# Substitutions in a minibinder against a MarR family regulator

The binder covered a patch of two helical stretches, neighbouring strands and connecting loops on its target, a MarR family DNA-binding transcriptional regulator from Actinomycetes. All structures and binding effects described here were predicted by computation, and none was measured.

Target sequence: MLVTLGDNHLLVKGGRLPVVPSRSGPDRADRPDAQTYASSLAFLSSQIGARSAELFADRLSGLGMSPREFAVLSNLDNSRQPLNQQAIAEALGMHRNNVVALVDALEDKGWLRRHRASDDRRAFTLRPTAAGLRVLRRAHGIVADLDAVLAADLSDTQVTQLRNLLLDVAAHLGLAAGVHPHLAARRRR

Starting binder, 63 residues: DEDELFDEFFDKFFDFLYKNIGKLTPEELTERAMKLMEEQVPDLDDEQRSFMEDRIKQKVSKL

Predicted structure:
Amino acid sequence: MLVTLGDNHLLVKGGRLPVVPSRSGPDRADRPDAQTYASSLAFLSSQIGARSAELFADRLSGLGMSPREFAVLSNLDNSRQPLNQQAIAEALGMHRNNVVALVDALEDKGWLRRHRASDDRRAFTLRPTAAGLRVLRRAHGIVADLDAVLAADLSDTQVTQLRNLLLDVAAHLGLAAGVHPHLAARRRR
Amino acid sequence: DEDELFDEFFDKFFDFLYKNIGKLTPEELTERAMKLMEEQVPDLDDEQRSFMEDRIKQKVSKL
């Protein structure tokens, strides 16, 4: 998931990215040709991904949660074993100093806490609190609502096809579940 | 104070799960976690119970 994007004005013109001059209406004649940059799968996926990340961050802010905080909590919730800060840093591809600051922020919000091993005072694992699990549940609801926004003009059949195609591409590119916090939801809940 | 009780339960629940991965079936993990919940957090209202049960089932399903 992209975690850095602000507002994007392209939604004002019906959500197409980039803005292609000339055509009106959503029929086939108004769509970019498959051979142009605007219709490129790489460009479309990049632009849709950037817009989705922007919407997610904006809605998460209503919970007082950043996308990185969501990523930490989601990773902890999906883990099959206790995680320390180093393991979180490795899982998220983040520098350890940034993870320390992020964990401090999450602890200050009461959403996680450090659990100290009795035989090594510097050996901490991270655990979500009940409040952290409650806010994480609400954050997952935001993900589900965003799917409805993205798919507003698609039939249920089209959504199923799109999801399966995206999963196939993600698997080909090595975007396995558990590496990307957003993809952690691939596991059964 | 109520949250402290929930957090103590979740600490014990996580310890239990991580110790027993691969040793108990998901059904056994869930059943024993539900018993632990009832012992550690008495007097749950319906909404609290639903939340706690959902979290137990969701975490077990990921194992």

The patch combined target arginines (R80, R113, R127, R134, R137), an acidic D77 and nonpolar surface at P82, P128, A130 and L133. The binder met it with helix 1, helix 3 and its C-terminal end. Every substitution below was in the binder, and each variant was compared with the template, meaning the best design up to that point.

## 1. D15->Y

For the binder in complex with the target, D15->Y was predicted to be a strongly affinity-reducing change. D15, on binder helix 1, had formed a salt bridge with target R127. The variant could not be placed reliably on the target, but the likely problem was that a bulky, neutral ring cannot replace a carboxylate's attraction to arginine.

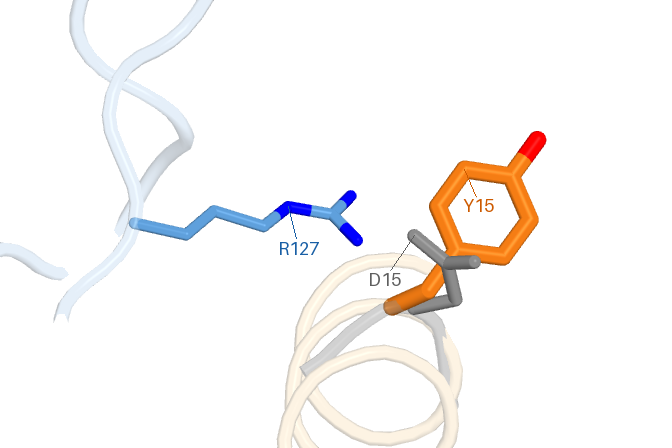
D15->Y overlaid on the template's pose near target R127, with the old side chain gray, the new one orange and the target blue. Each close-up shows one of several predicted models, with close polar atoms joined by dashes; a bond that most other predictions lack is treated as absent in the text.

## 2. Y18->F/K59->I

The predicted call on Y18->F/K59->I was reduced binding. Binder Y18 had rested against target R80, Q81 and P82, while K59 on helix 3 had hydrogen-bonded to the backbone of target L76, D77 and S79. Isoleucine's side chain cannot donate such bonds, and phenylalanine lacks tyrosine's hydroxyl. With no trustworthy model of the complex, either could have been responsible.

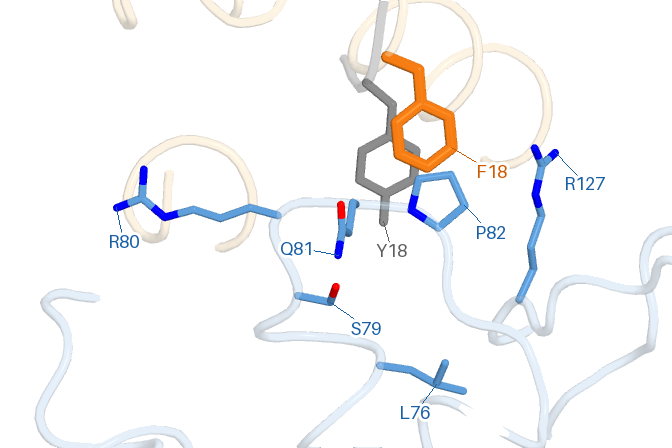
Y18->F overlaid on the template's pose, with target L76, S79, R80, Q81, P82 and R127.

## 3. Q58->E

With Q58->E, predicted affinity held roughly steady, and the template stayed. Q58 on binder helix 3 had made no lasting contact with the target. Glutamate put a negative charge near target D77, but any repulsion apparently mattered little at this peripheral position.

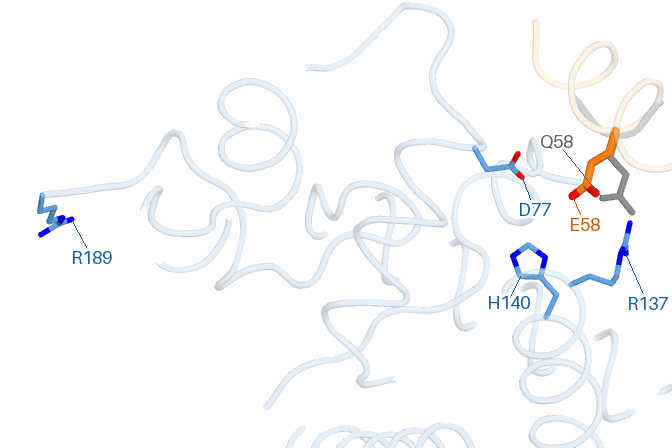
Q58->E with target D77, R137, H140 and R189.

## 4. D15->F/I21->R

The D15->F/I21->R variant was computed to be a strongly affinity-reducing change. It removed the carboxylate paired with target R127 and put a positive charge on a binder loop residue that had only grazed target R80. No dependable pose emerged. Charge repulsion may have contributed, though an aromatic at position 15 had already fared badly alone.

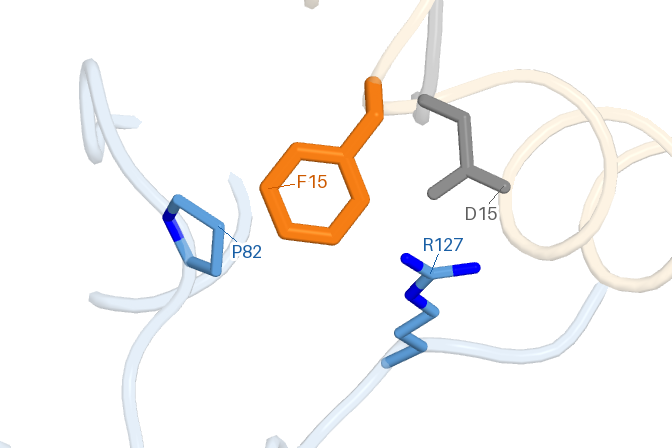
D15->F overlaid on the template's pose, with target P82 and R127.

## 5. F14->Y

For F14->Y, the prediction was enhanced binding, and this variant became the template. Both rings lay against target R127 and P128 from binder helix 1, so the contacts did not explain the gain. Possibly the added hydroxyl suited a spot bordered by arginine and polar backbone.

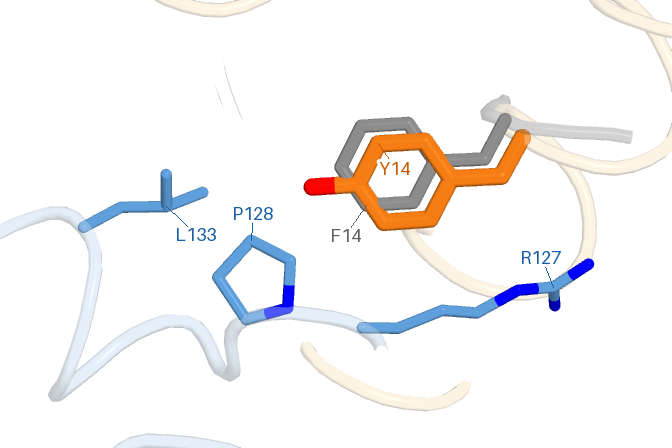
F14->Y with target R127, P128 and L133.

## 6. D3->W/D11->E/L63->D

As a result of D3->W/D11->E/L63->D, predicted affinity fell sharply. In the template, binder D3 had paired with target R134, D11 had bridged target R113 and R127, and the terminal L63 had leaned on target R80. The variant removed the first charge, lengthened the second and made the leucine position acidic. Its placement was too uncertain to show which mattered.

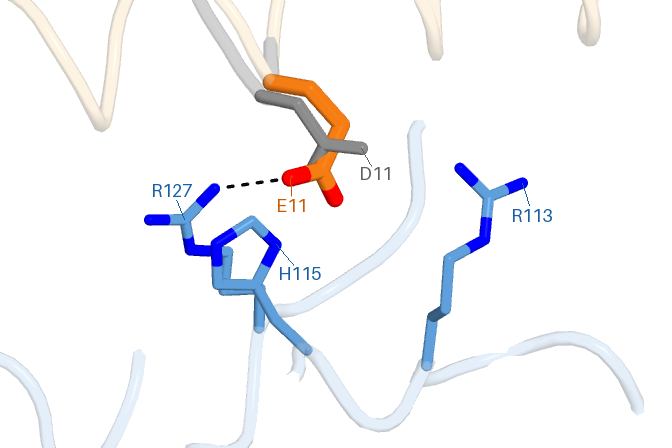
D11->E with target R113, H115 and R127.

## 7. Q58->N/L63->F

In the modelled complex, Q58->N/L63->F was an affinity-enhancing change, and both substitutions were carried forward. Binder N58 just brushed target D77, and F63 lay against target R80 as leucine had. An aromatic face can sit favorably on arginine, which might have helped, but neither substitution was tested alone. The gain came despite binder Y18 losing touch with target R80 and binder K62 losing its salt bridge to target D77.

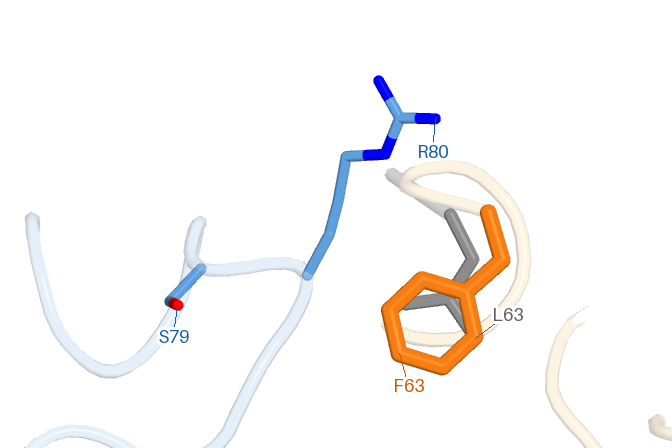
L63->F with target S79 and R80.

## 8. E8->K/F51->L

The predicted call on E8->K/F51->L was much weaker binding. F51 on binder helix 3 had nestled against target L133, R134 and R137, whereas the smaller leucine kept no steady hold on them. Position 8 stayed clear of the target, and binder Y18 regained contact with target R80. Losing the ring seemed the likelier cause, although added positive charge could also have hurt near so many arginines.

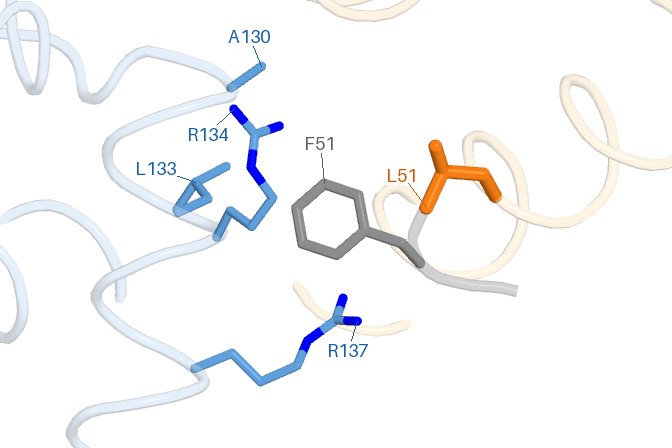
F51->L with target A130, L133, R134 and R137.

## 9. F6->R/Y18->W/F63->A

With F6->R/Y18->W/F63->A, computed affinity decreased. R6 on binder helix 1 still touched target A130 but brought its charge close to target R134. Binder W18 kept tyrosine's contacts with target Q81 and P82, while A63 hardly reached target R80. Repulsion and lost packing were both plausible causes.

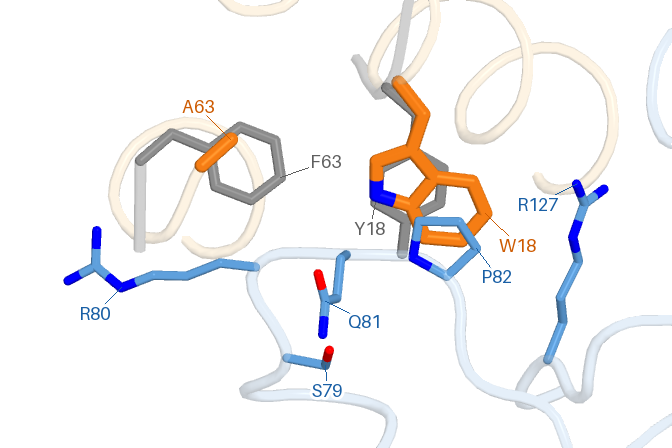
Y18->W and F63->A with target S79, R80, Q81, P82 and R127.

## 10. D3->E/D7->N/F10->L

The D3->E/D7->N/F10->L variant was predicted to be an affinity-enhancing change and became the template. All three sites lay on binder helix 1. The longer E3 kept the salt bridge with target R134 and added a hydrogen bond to the backbone of target A131. N7 retained aspartate's contact with target T129 and its bond to the A130 backbone, and also touched target R113.

Binder L10 met target T129 as well as A130 and L133, and the unchanged binder E4 gained a salt bridge with target R113. The helix seemed to seat more closely, though no single substitution could be credited.

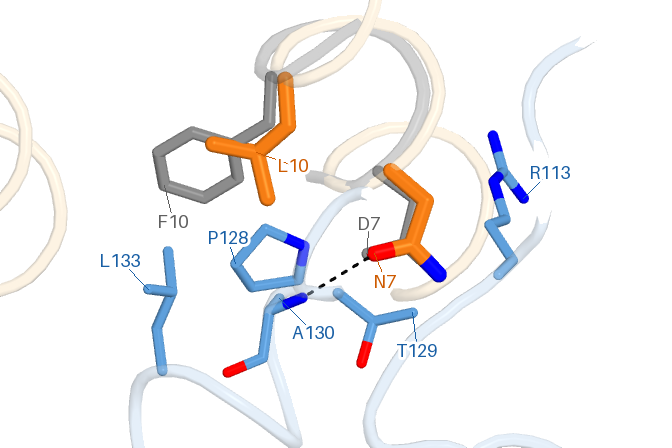
D7->N and F10->L with target R113, P128, T129, A130 and L133.

## 11. D15->N/K59->R/F63->L

For D15->N/K59->R/F63->L, the prediction was a large loss of binding. Binder N15 made only a hydrogen bond to target R127 in place of the salt bridge. R59 touched target D77 and still bonded to the D77 and S79 backbone, but no longer to that of L76. Binder L63 kept the contacts with target R80. The lost charge at 15 fitted the earlier results there, but the other substitutions could have contributed.

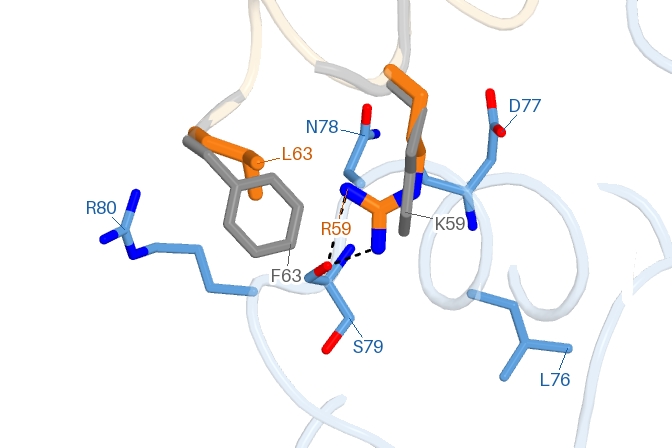
K59->R and F63->L with target L76, D77, N78, S79 and R80.

## 12. L10->V/Y18->Q/K59->H

As a result of L10->V/Y18->Q/K59->H, modelled affinity dropped steeply, and the binder's position became uncertain. Valine shortened the side chain covering target T129, A130 and L133, and is also a poorer helix former. Glutamine removed the ring beside target R80, Q81 and P82, and histidine probably lacked lysine's reach to the target backbone around D77. These effects could not be separated.

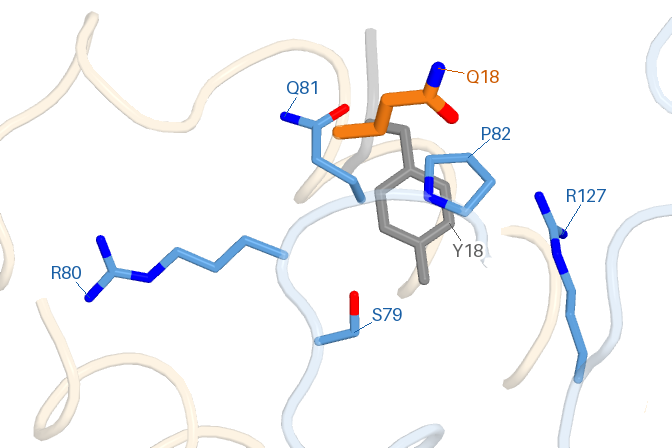
Y18->Q with target S79, R80, Q81, P82 and R127.

## 13. F16->L/M52->F

For the complex, F16->L/M52->F was computed to be an affinity-enhancing change, and both substitutions entered the template. Position 16 on binder helix 1 made no steady target contact in either form. On helix 3, F52 reached target A130, which methionine had not. Binder Y14 also gained a hydrogen bond to the backbone of target P128, while binder E3 lost its bond to target A131. Extra nonpolar coverage was a reasonable explanation, though L16 may have helped by adjusting the binder's own packing.

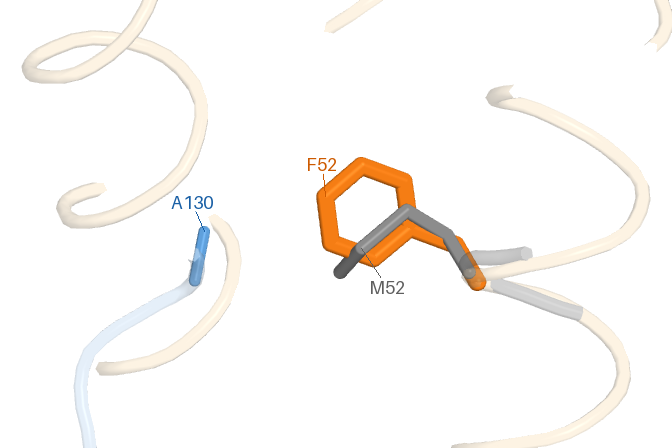
M52->F with target A130.

## 14. Y18->D/F63->Y

The predicted call on Y18->D/F63->Y was essentially unchanged binding, so the template stayed. Binder D18 gave up target Q81, kept P82 and formed a salt bridge with target R127. Y63 still rested on target R80 but lacked the backbone hydrogen bond to it. Binder Y14 also lost its packing against target P128, and binder K62 its bond to the target D77 backbone. The new charge pair may have offset these losses.

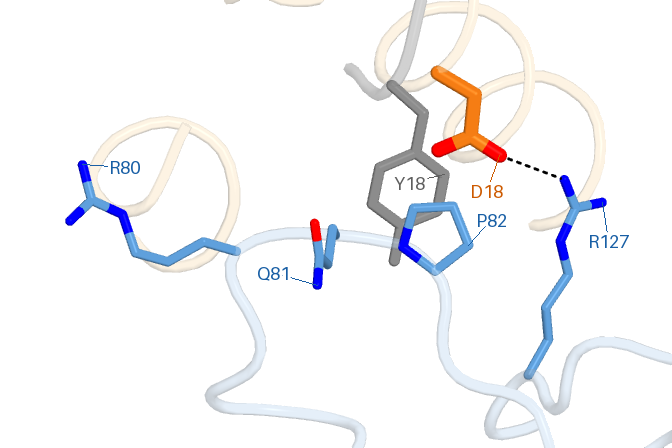
Y18->D with target R80, Q81, P82 and R127.

## 15. N7->G

With N7->G, predicted affinity decreased sharply. Binder N7 had touched target T129 and hydrogen-bonded to the backbone of target A130, and glycine did neither. The salt bridges from binder E3 to target R134 and binder E4 to target R113 also disappeared, as did the bond from binder Y14 to target P128. This suggested that the side chain helped position much of helix 1, although glycine may also have loosened the helix itself.

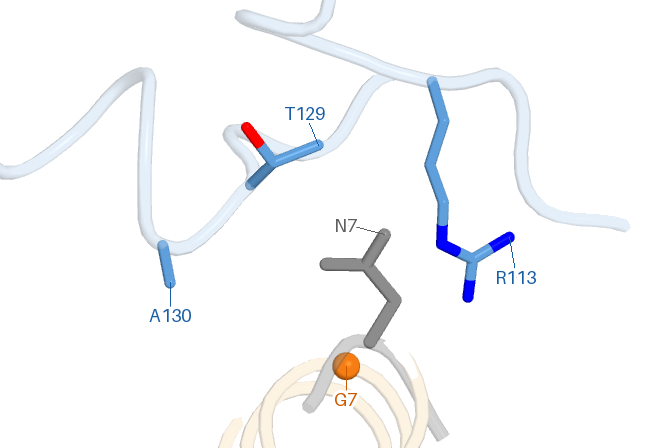
N7->G with target R113, T129 and A130.

## 16. E3->L/F51->I

The E3->L/F51->I variant was predicted to be a severely affinity-reducing change, with no reliable binding arrangement. Leucine could not continue binder E3's salt bridge to target R134, and isoleucine lacked the broad ring that had covered target L133, R134 and R137. Both positions had appeared in earlier losses, but neither had been changed alone.

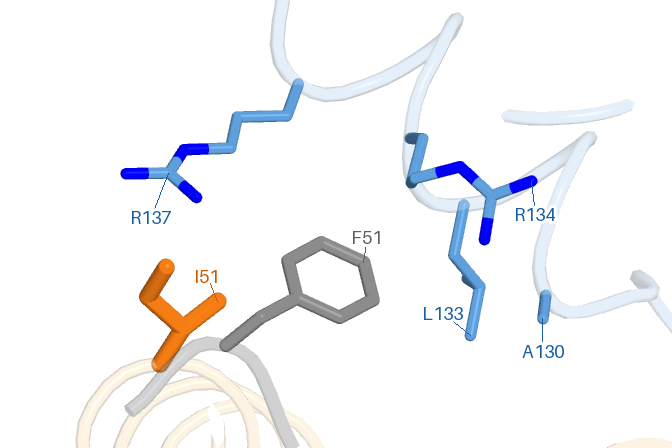
F51->I overlaid on the template's pose, with target A130, L133, R134 and R137.

## 17. Y14->W/I21->V

For Y14->W/I21->V, the prediction was reduced binding. Binder W14 kept contact with target R127 and P128 and reached L133, but lost the hydrogen bond to the P128 backbone. Neighbouring binder L10 also lost touch with target T129. V21 only skimmed target R80, as isoleucine had, so the larger ring at 14 seemed the likelier cause despite its extra reach.

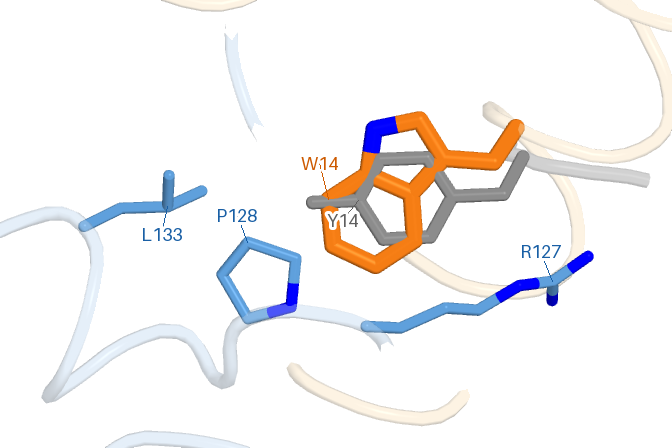
Y14->W with target R127, P128 and L133.

## 18. R55->K/F63->Q

As a result of R55->K/F63->Q, computed affinity fell heavily. R55 on binder helix 3 had both paired with target D77 and lain against target L133. Lysine kept the charge but not the flat guanidinium group, while glutamine removed the ring beside target R80. The complex could not be modelled with confidence, leaving the cause open.

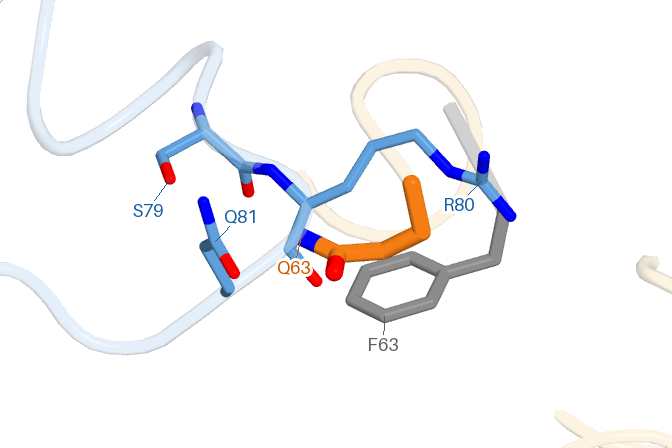
F63->Q overlaid on the template's pose, with target S79, R80 and Q81.

## The best design and what this target favored

The best design was variant 13, carrying D3->E/D7->N/F10->L/F14->Y/F16->L/M52->F/Q58->N/L63->F. It was predicted to bind far better than the starting binder, with a confidently modelled interface.

Final binder: DEEELFNEFLDKFYDLLYKNIGKLTPEELTERAMKLMEEQVPDLDDEQRSFFEDRIKNKVSKF

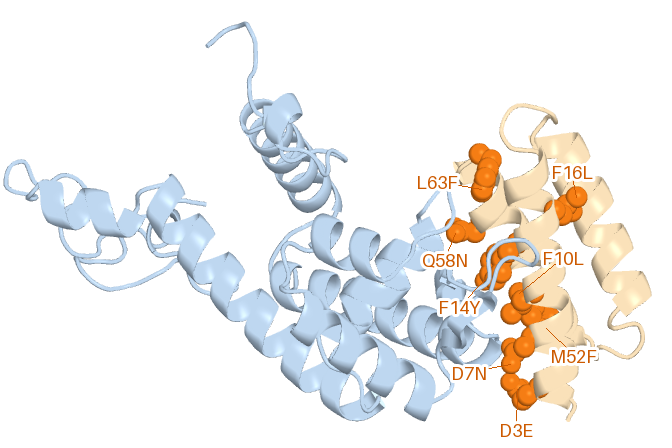
The final complex, with the target pale blue, the binder pale orange and side chains differing from the start as orange spheres.

The predictions favored an acidic face on binder helix 1, with E3 meeting target R134, E4 meeting R113, D11 meeting R113 and R127, and D15 meeting R127. Single substitutions gave the clearest support to aspartate at 15, a hydrogen-bonding side chain at 7 rather than glycine, and tyrosine over phenylalanine at 14.

Evidence elsewhere came from combined substitutions. It favored nonpolar coverage of target A130 and L133 by binder F6, L10, F51 and F52, and a ring at 63 against target R80. Binder R55, K59 and K62 supplied positive, hydrogen-bonding groups for target D77 and the surrounding backbone. Position 58 was more forgiving, and 18 accepted aspartate in one combination.

The predictions argued against stripping acids from beside the target's arginines, adding positive charge near them, shrinking binder F51, enlarging Y14 or replacing K59. Even swaps that kept the charge appeared in poorly rated variants, so shape and reach probably mattered alongside charge.